# Interface mutations in a minibinder against ribosomal processing cysteine protease Prp

The target is the ribosomal processing cysteine protease Prp from Mycoplasmatota.

Target sequence: MITITFYASAIRVSGHAFFAEYNQDIVCAGVSAIVFGGINYFSPEAVKVIKDSQNSTIFFELLEVDSKNLIAIDLIKTQLSVIASVYDQHIKIIDETNRIVIGK

Starting binder sequence: GLEALEELLAAIRAALTENDEETRKLLNALQRIVDLVKRQVRAAESEGGDVDMSDEDKEKLIALALGGMIVLYELFAQERARRAQ

A model of the two together, with the target as the first chain:
Amino acid sequence: MITITFYASAIRVSGHAFFAEYNQDIVCAGVSAIVFGGINYFSPEAVKVIKDSQNSTIFFELLEVDSKNLIAIDLIKTQLSVIASVYDQHIKIIDETNRIVIGK
Amino acid sequence: GLEALEELLAAIRAALTENDEETRKLLNALQRIVDLVKRQVRAAESEGGDVDMSDEDKEKLIALALGGMIVLYELFAQERARRAQ
Repeated sequence: MITITFYASAIRVSGHAFFAEYNQDIVCAGVSAIVFGGINYFSPEAVKVIKDSQNSTIFFELLEVDSKNLIAIDLIKTQLSVIASVYDQHIKIIDETNRIVIGK
Repeated sequence: GLEALEELLAAIRAALTENDEETRKLLNALQRIVDLVKRQVRAAESEGGDVDMSDEDKEKLIALALGGMIVLYELFAQERARRAQ
């Protein structure tokens, strides 16, 4: 089960390895490609990335919250929502965009 | 530019001719991505004066969208091929 949590200016992805058991690494690869491809959009100063391999968690948060970066993270969220809708048995979206809490 | 998004979407629609729920959901979702980027680029252009998005920023956003659409299409096509075996 992959859990994707949306915050106002951040995204958390956890449980990434669980799907691999059925040669379904393509779903994990797709999610990873969207996340890391998306992170590459931002300048290094604009985004904080935390990778916790012990808990199979990737988290990134905008440090520079401007209109272009908000548009880009919204596009990334849209892409993640699309893959989650296709693989709804394996991916869950949690929407915390109204929450001012740094989840880790 | 924006033409690349429409061209990719058209190519994917031509490649996915099945009329089932999964195909329709994917194509609708890809259309949402294209529409989102078009709206945001157009809004940035109509804001005037101090444009929030440079031409480079717009092209990077378009590239991000194209990459995501390709990932979603290839994932979908690979799963379909797997199940057809």

All structures and effects on binding described here are computed predictions rather than measurements.

## 1. Variant K25F/K60R

Swapping in K25F/K60R is predicted to make the design a stronger binder. On binder helix 2, K25 has no consistent partner, whereas F25 lies against target S85 and V86. On helix 3, R60 keeps the lysine's contact with target Y41 and its hydrogen bond to that residue's backbone. The new nonpolar contact may explain the gain, although this variant cannot separate the mutations. Both enter the parent sequence.

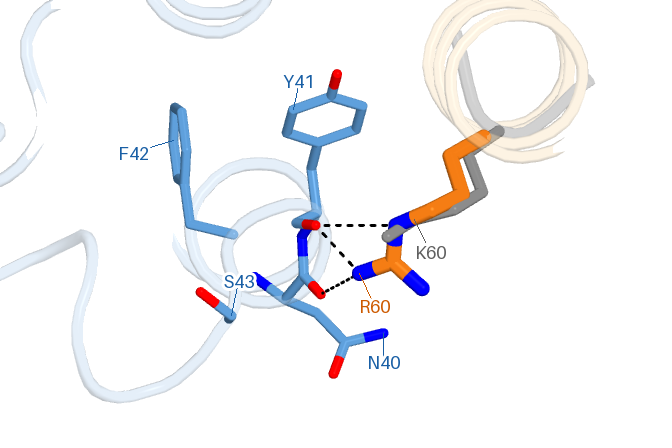
K60R beside target Y41 and F42, with the old side chain in gray, the new one in orange and target residues in blue. Dashes in these pictures mark polar contacts in a single prediction; the discussion ignores those that don't recur across predictions.

## 2. Variant Q40K/L72M

For Q40K/L72M, predicted binding deteriorates. Binder K40 touches target I71 as the glutamine does, and M72 adds target Q79 to the leucine's contacts with V82 and I83. Neither loses a partner, so the contacts do not explain the decline. The parent sequence is retained.

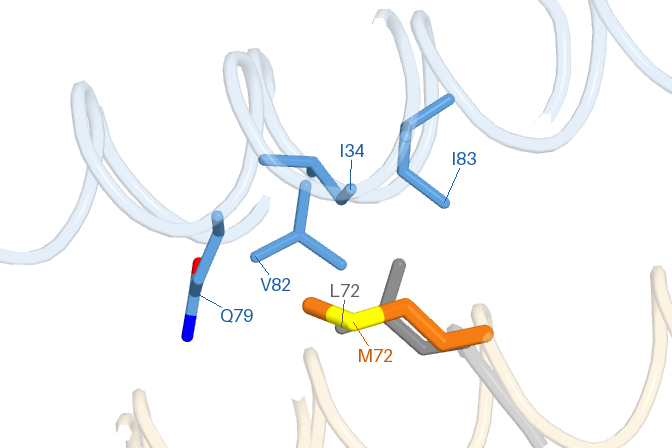
L72M among target I34, Q79, V82 and I83.

## 3. Variant L64T

Benchmarked against the parent sequence, L64T ranks about equally for predicted binding. The smaller threonine on helix 3 gives up target Y41, A72 and I76 but keeps target L75 and the backbone hydrogen bond to Q79. Binder A65 also gains contact with target L75, which may partly compensate. L64 stays.

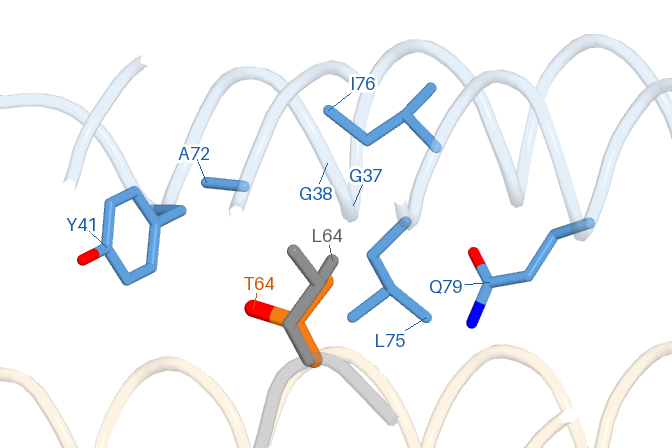
L64T with target Y41, A72, L75, I76 and Q79.

## 4. Variant A65W/E79L

The expected effect of A65W/E79L is that binding gets far weaker. In the parent sequence, binder A65 grazes target L75 and Q79, and binder E79 grazes target Y87. The variant cannot be placed reliably on the target, so its contacts are unknown. Tryptophan may be too bulky for this face of helix 3, but neither mutation is isolated, and both are dropped.

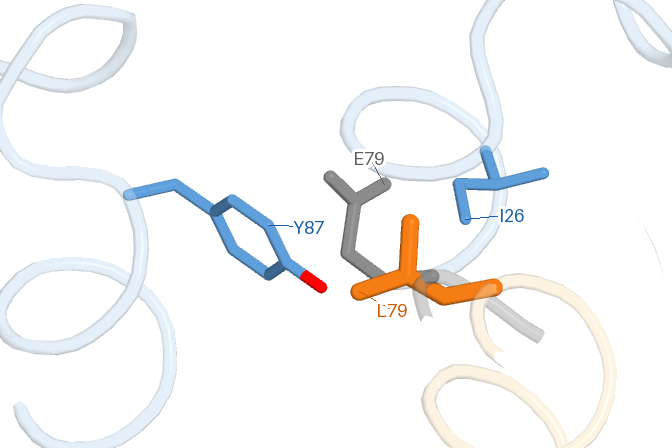
E79L near target I26 and Y87.

## 5. Variant F25V/V71N

With F25V/V71N in place, the binder is predicted to hold the target more loosely. The shorter V25 loses target V86 and only brushes S85. Binder V71 rests on target G30, A33 and I34, whereas N71 scarcely reaches the latter two, and its polar amide probably suits this nonpolar patch poorly. Either loss could matter, and neither mutation is kept.

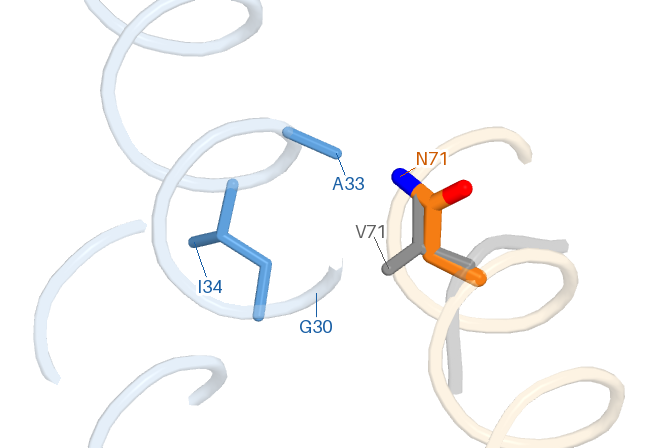
V71N beside target G30, A33 and I34.

## 6. Variant E79D

If the binder acquires E79D, the complex is predicted to be far more stable. Near the end of helix 3, the glutamate makes only marginal contact with target Y87. Aspartate, one methylene shorter, sits against target I26 and Y87 and hydrogen-bonds to the tyrosine. The charge is unchanged, so the gain probably reflects a better fit. D79 joins the parent sequence.

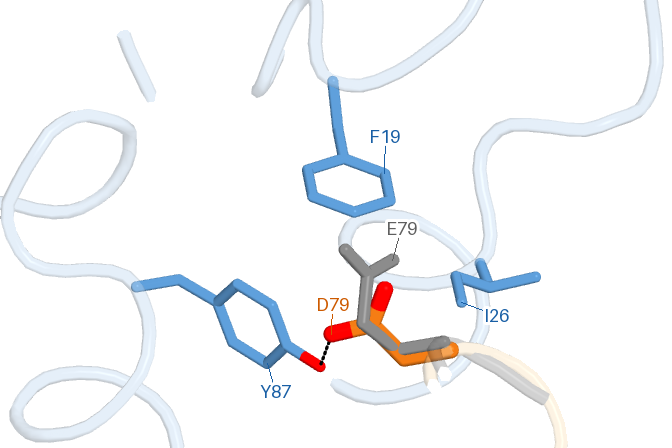
E79D with target F19, I26 and Y87.

## 7. Variant Q40K/L64F

Swapping in Q40K/L64F is predicted to leave a much weaker binder. K40 still touches target I71. F64 reaches target G37 and G38 but loses Y41, A72 and the backbone hydrogen bond to Q79. Despite some new contacts elsewhere, binder V71 loses target I34, and D79 loses its contact and hydrogen bond with target Y87. The rigid ring may displace helix 3, though Q40K could also contribute. Both are discarded.

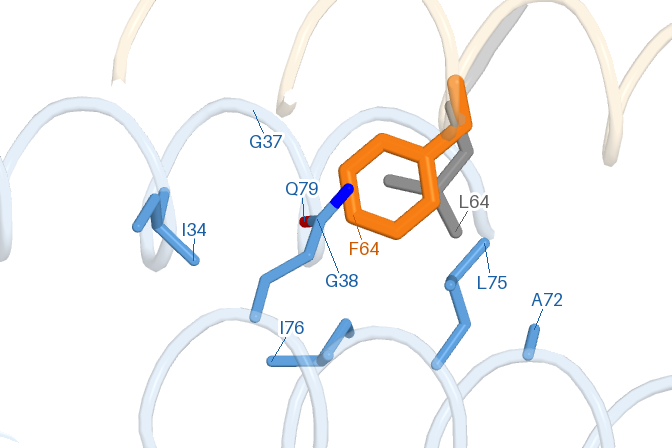
L64F among target G37, G38, L75, I76 and Q79.

## 8. Variant F25K

For the reversion F25K, computed binding deteriorates. Lysine only skims target S85, where phenylalanine covers both S85 and V86, and new contacts from binder L36 and L75 do not make up the difference. This single mutation shows that F25 helps in this parent sequence, probably by covering nonpolar surface. F25 stays.

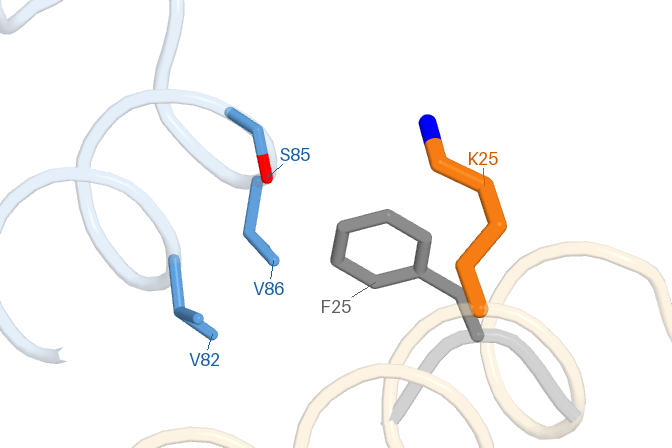
F25K near target V82, S85 and V86.

## 9. Variant A29G/L75T

Compared with the parent sequence, A29G/L75T ranks higher for predicted binding. Both residues shrink: binder G29 nearly loses target V82, and T75 keeps target I26 but releases I83 and Y87. On helix 2, binder E22 and L26 now meet target V86 and I33 meets target Q79, while binder D79 loses its hydrogen bond to Y87. The smaller residues may let the helices settle differently, though neither can be credited alone. Both are carried forward.

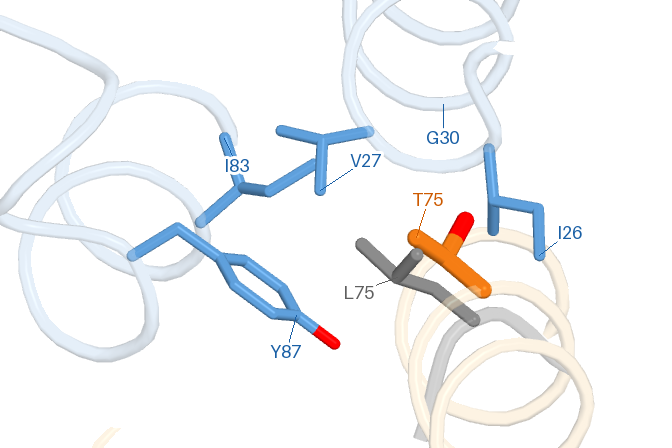
Binder L75T with target I26, I83 and Y87.

## 10. Variant L72K/D79F

The predicted effect of L72K/D79F is weaker binding. K72 keeps target I34 and V82 but trades I83 for Q79, while F79 keeps target Y87 and adds V27. Binder L64 also loses its backbone hydrogen bond to target Q79. Placing a charge among nonpolar side chains is a plausible cost, though D79F may share responsibility. The parent sequence stands.

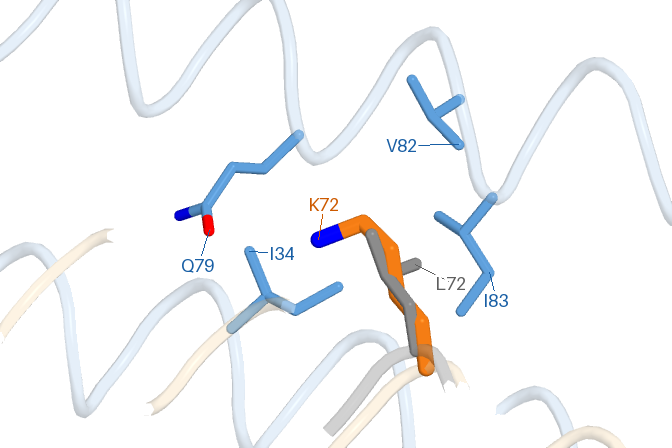
L72K among target I34, Q79, V82 and I83.

## 11. Variant F25I/Q40I

Once it carries F25I/Q40I, the binder is expected to bind about as before. F25 touches target S85 and V86 only lightly in the current parent sequence, and I25 engages them more fully. I40 preserves the contact with target I71. Both helix 2 sites appear to accept a branched nonpolar residue, but the pair is not adopted.

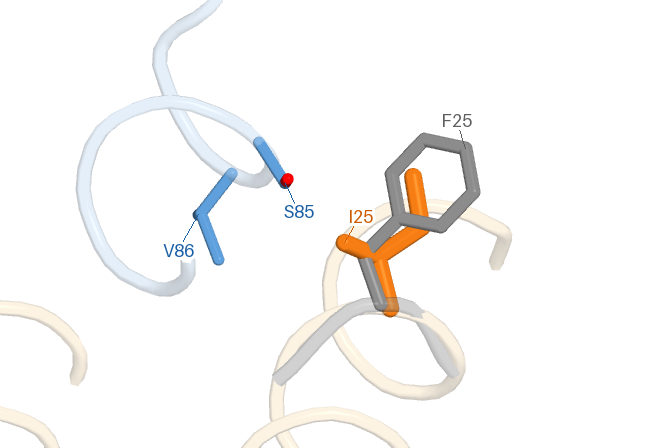
F25I beside target S85 and V86.

## 12. Variant V51Y/D57Y

Assuming the binder acquires V51Y/D57Y, the modelled complex is about as stable as before. In the binder loop, Y51 loses the valine's contact with target I71, while Y57 on helix 3 meets target K68 as the aspartate does. The larger side chains find no new partners and are not retained.

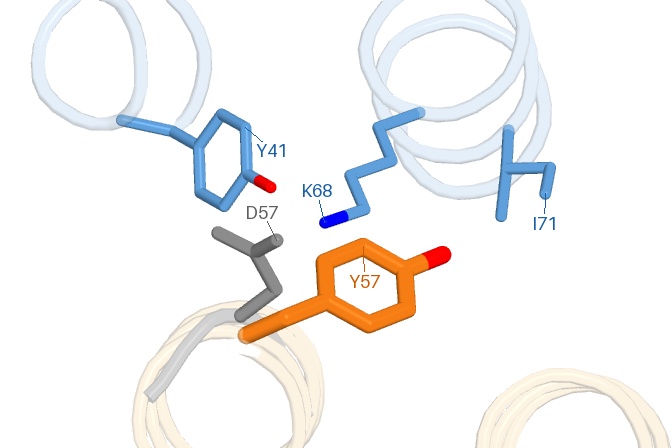
D57Y near target Y41, K68 and I71.

## 13. Variant D79I

Swapping in D79I is predicted to leave a roughly equally good binder. Isoleucine keeps target Y87 and adds N23 and I26, while binder L26 loses target V86. D79 has no hydrogen bond to Y87 in this parent sequence, which may explain why its carboxylate is replaceable. D79 stays.

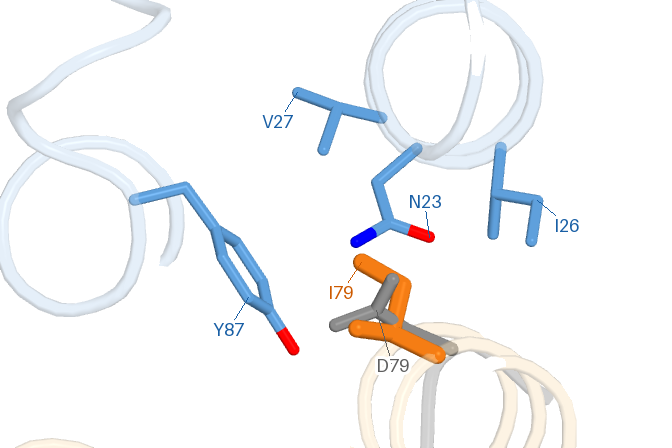
D79I with target N23, I26, V27 and Y87.

## 14. Variant V51Y/D57F

For V51Y/D57F, predicted binding holds steady. Binder Y51 again loses target I71, but F57 reaches that residue as well as K68. An acidic side chain opposite target K68 therefore seems dispensable. The parent sequence is unchanged.

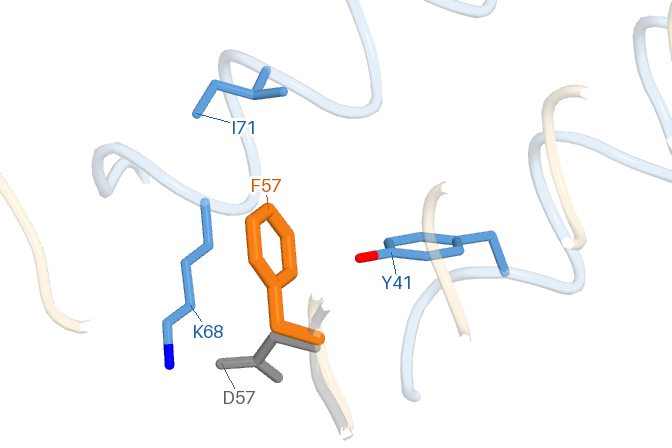
D57F near target Y41, K68 and I71.

## 15. Variant L64M/R82K

Against the parent sequence, L64M/R82K ranks about equally for computed binding. M64 keeps all the leucine's partners, including the backbone hydrogen bond to target Q79, and adds G38, perhaps because its flexible chain adapts to the site. At the end of helix 3, K82 keeps target I26 and adds Y22, while binder V71 loses target I34. Neither mutation is kept.

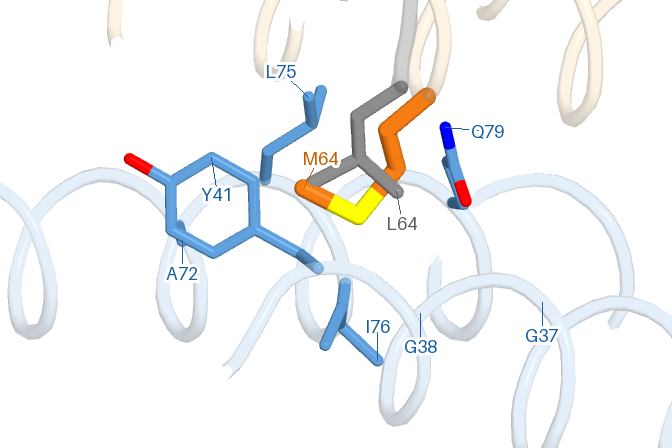
L64M among target G38, Y41, A72, L75, I76 and Q79.

## 16. Variant E22M/L36F

The expected effect of E22M/L36F is that binding gets neither stronger nor weaker. Binder position 22 exchanges target V86 for Y87, and F36 adds target I71 to the leucine's contacts with D74 and L75. Helix 2 seems to accommodate the extra nonpolar bulk without net benefit. The parent sequence is retained.

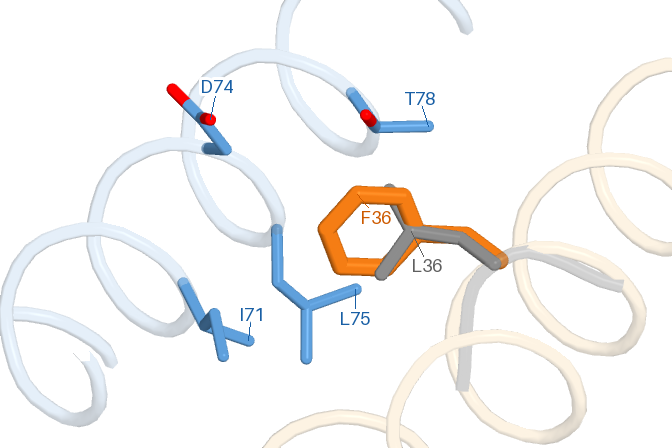
L36F beside target I71, D74, L75 and T78.

## 17. Variant I33R/R60N

With I33R/R60N in place, the binder is predicted to bind more loosely. R33 leaves target Q79 and V82 to touch target L75 and form a salt bridge with D74. N60 still touches target Y41 but loses the hydrogen bond to its backbone. The binder also shifts: its E22 and L26 lose target V86, and its D20 approaches the like-charged target D88. These costs apparently outweigh the salt bridge, and both mutations are dropped.

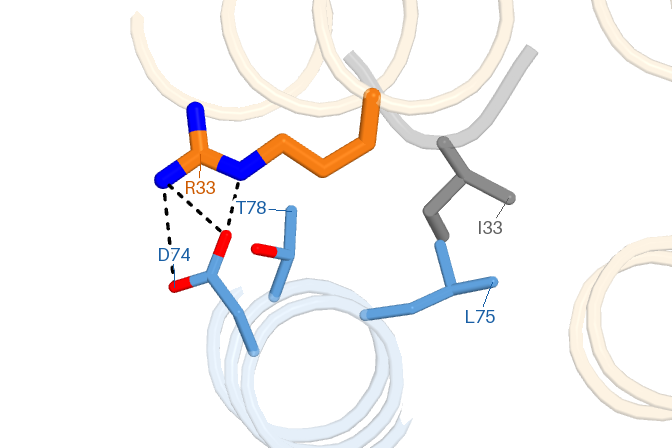
I33R near target D74, L75 and T78, with the old binder laid onto the new pose.

## 18. Variant L72M

If the binder acquires L72M alone, the complex is predicted to be about as stable as before. Methionine keeps target V82 and I83 and trades I34 for Q79. This tolerance points to Q40K as the likelier liability in variant 2, although the parent sequence differs. L72 stays.

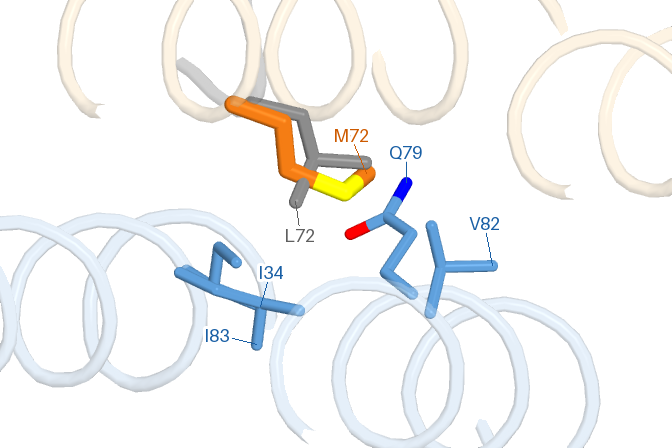
L72M with target I34, Q79, V82 and I83.

## 19. Variant L72Y

Swapping in L72Y is predicted to leave a weaker binder. Tyrosine keeps target V82 and I83 but exchanges I34 for V86, and binder E22 and L26 both lose V86. The large ring with its polar hydroxyl probably fits this site poorly and disturbs helix 2. The mutation is not adopted.

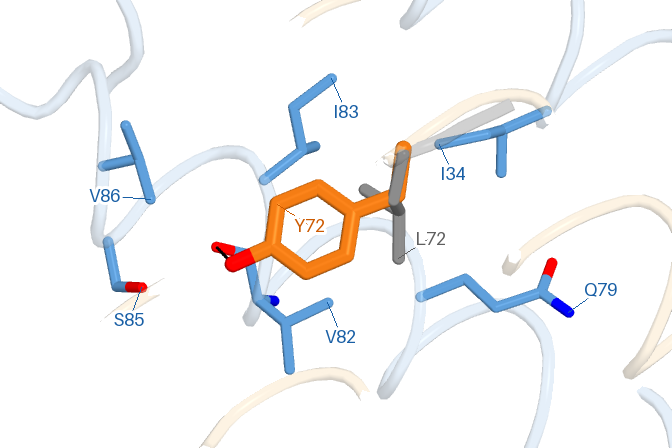
L72Y among target I34, V82, I83 and V86.

## Final design and target preferences

The best design is variant 9, which carries K25F/A29G/K60R/L75T/E79D relative to the start. Its predicted binding is far better than that of the starting binder, and its interface is modelled with confidence.

Final binder sequence: GLEALEELLAAIRAALTENDEETRFLLNGLQRIVDLVKRQVRAAESEGGDVDMSDEDKERLIALALGGMIVLYETFAQDRARRAQ

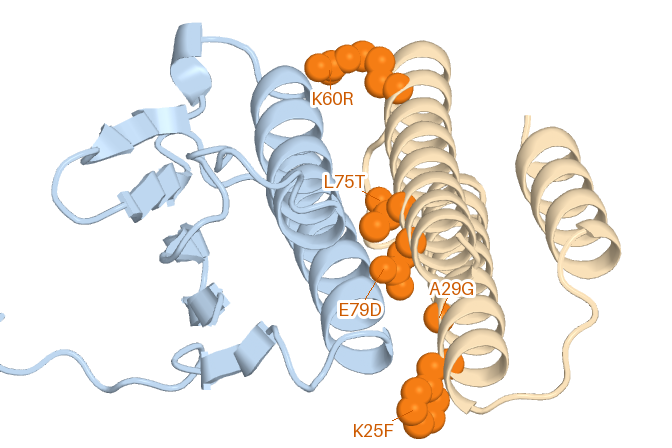
The final complex, with the target in pale blue, the binder in pale orange and side chains that differ from the start as orange spheres.

The predictions favor a largely aliphatic face on binder helix 3. Its L61, L64 and A65 cover the target surface formed by Y41, I71, A72, L75 and I76, while its V71 and L72 cover target G30, A33, I34, V82 and I83. Methionine is tolerated at binder positions 64 and 72, as is threonine at 64. At position 60, both arginine and lysine hydrogen-bond to the backbone of target Y41.

On helix 2, the favored design places I33, L36 and V37 along the target helix from D74 to V82, and a nonpolar residue at position 25 near target S85 and V86. The small binder residues G29 and T75 are favored as a pair. Opposite target Y87, aspartate at position 79 is strongly preferred to glutamate, and isoleucine matches it in the final background. Binder positions 22, 36, 51, 57 and 82 accept the tested changes without gain.

The predictions disfavor tyrosine at binder position 72 and lysine at 25 as single mutations. Paired mutations argue, less certainly, against large aromatic rings at 64 and 65, positive charge at 33, 40 and 72, and asparagine at 60 and 71.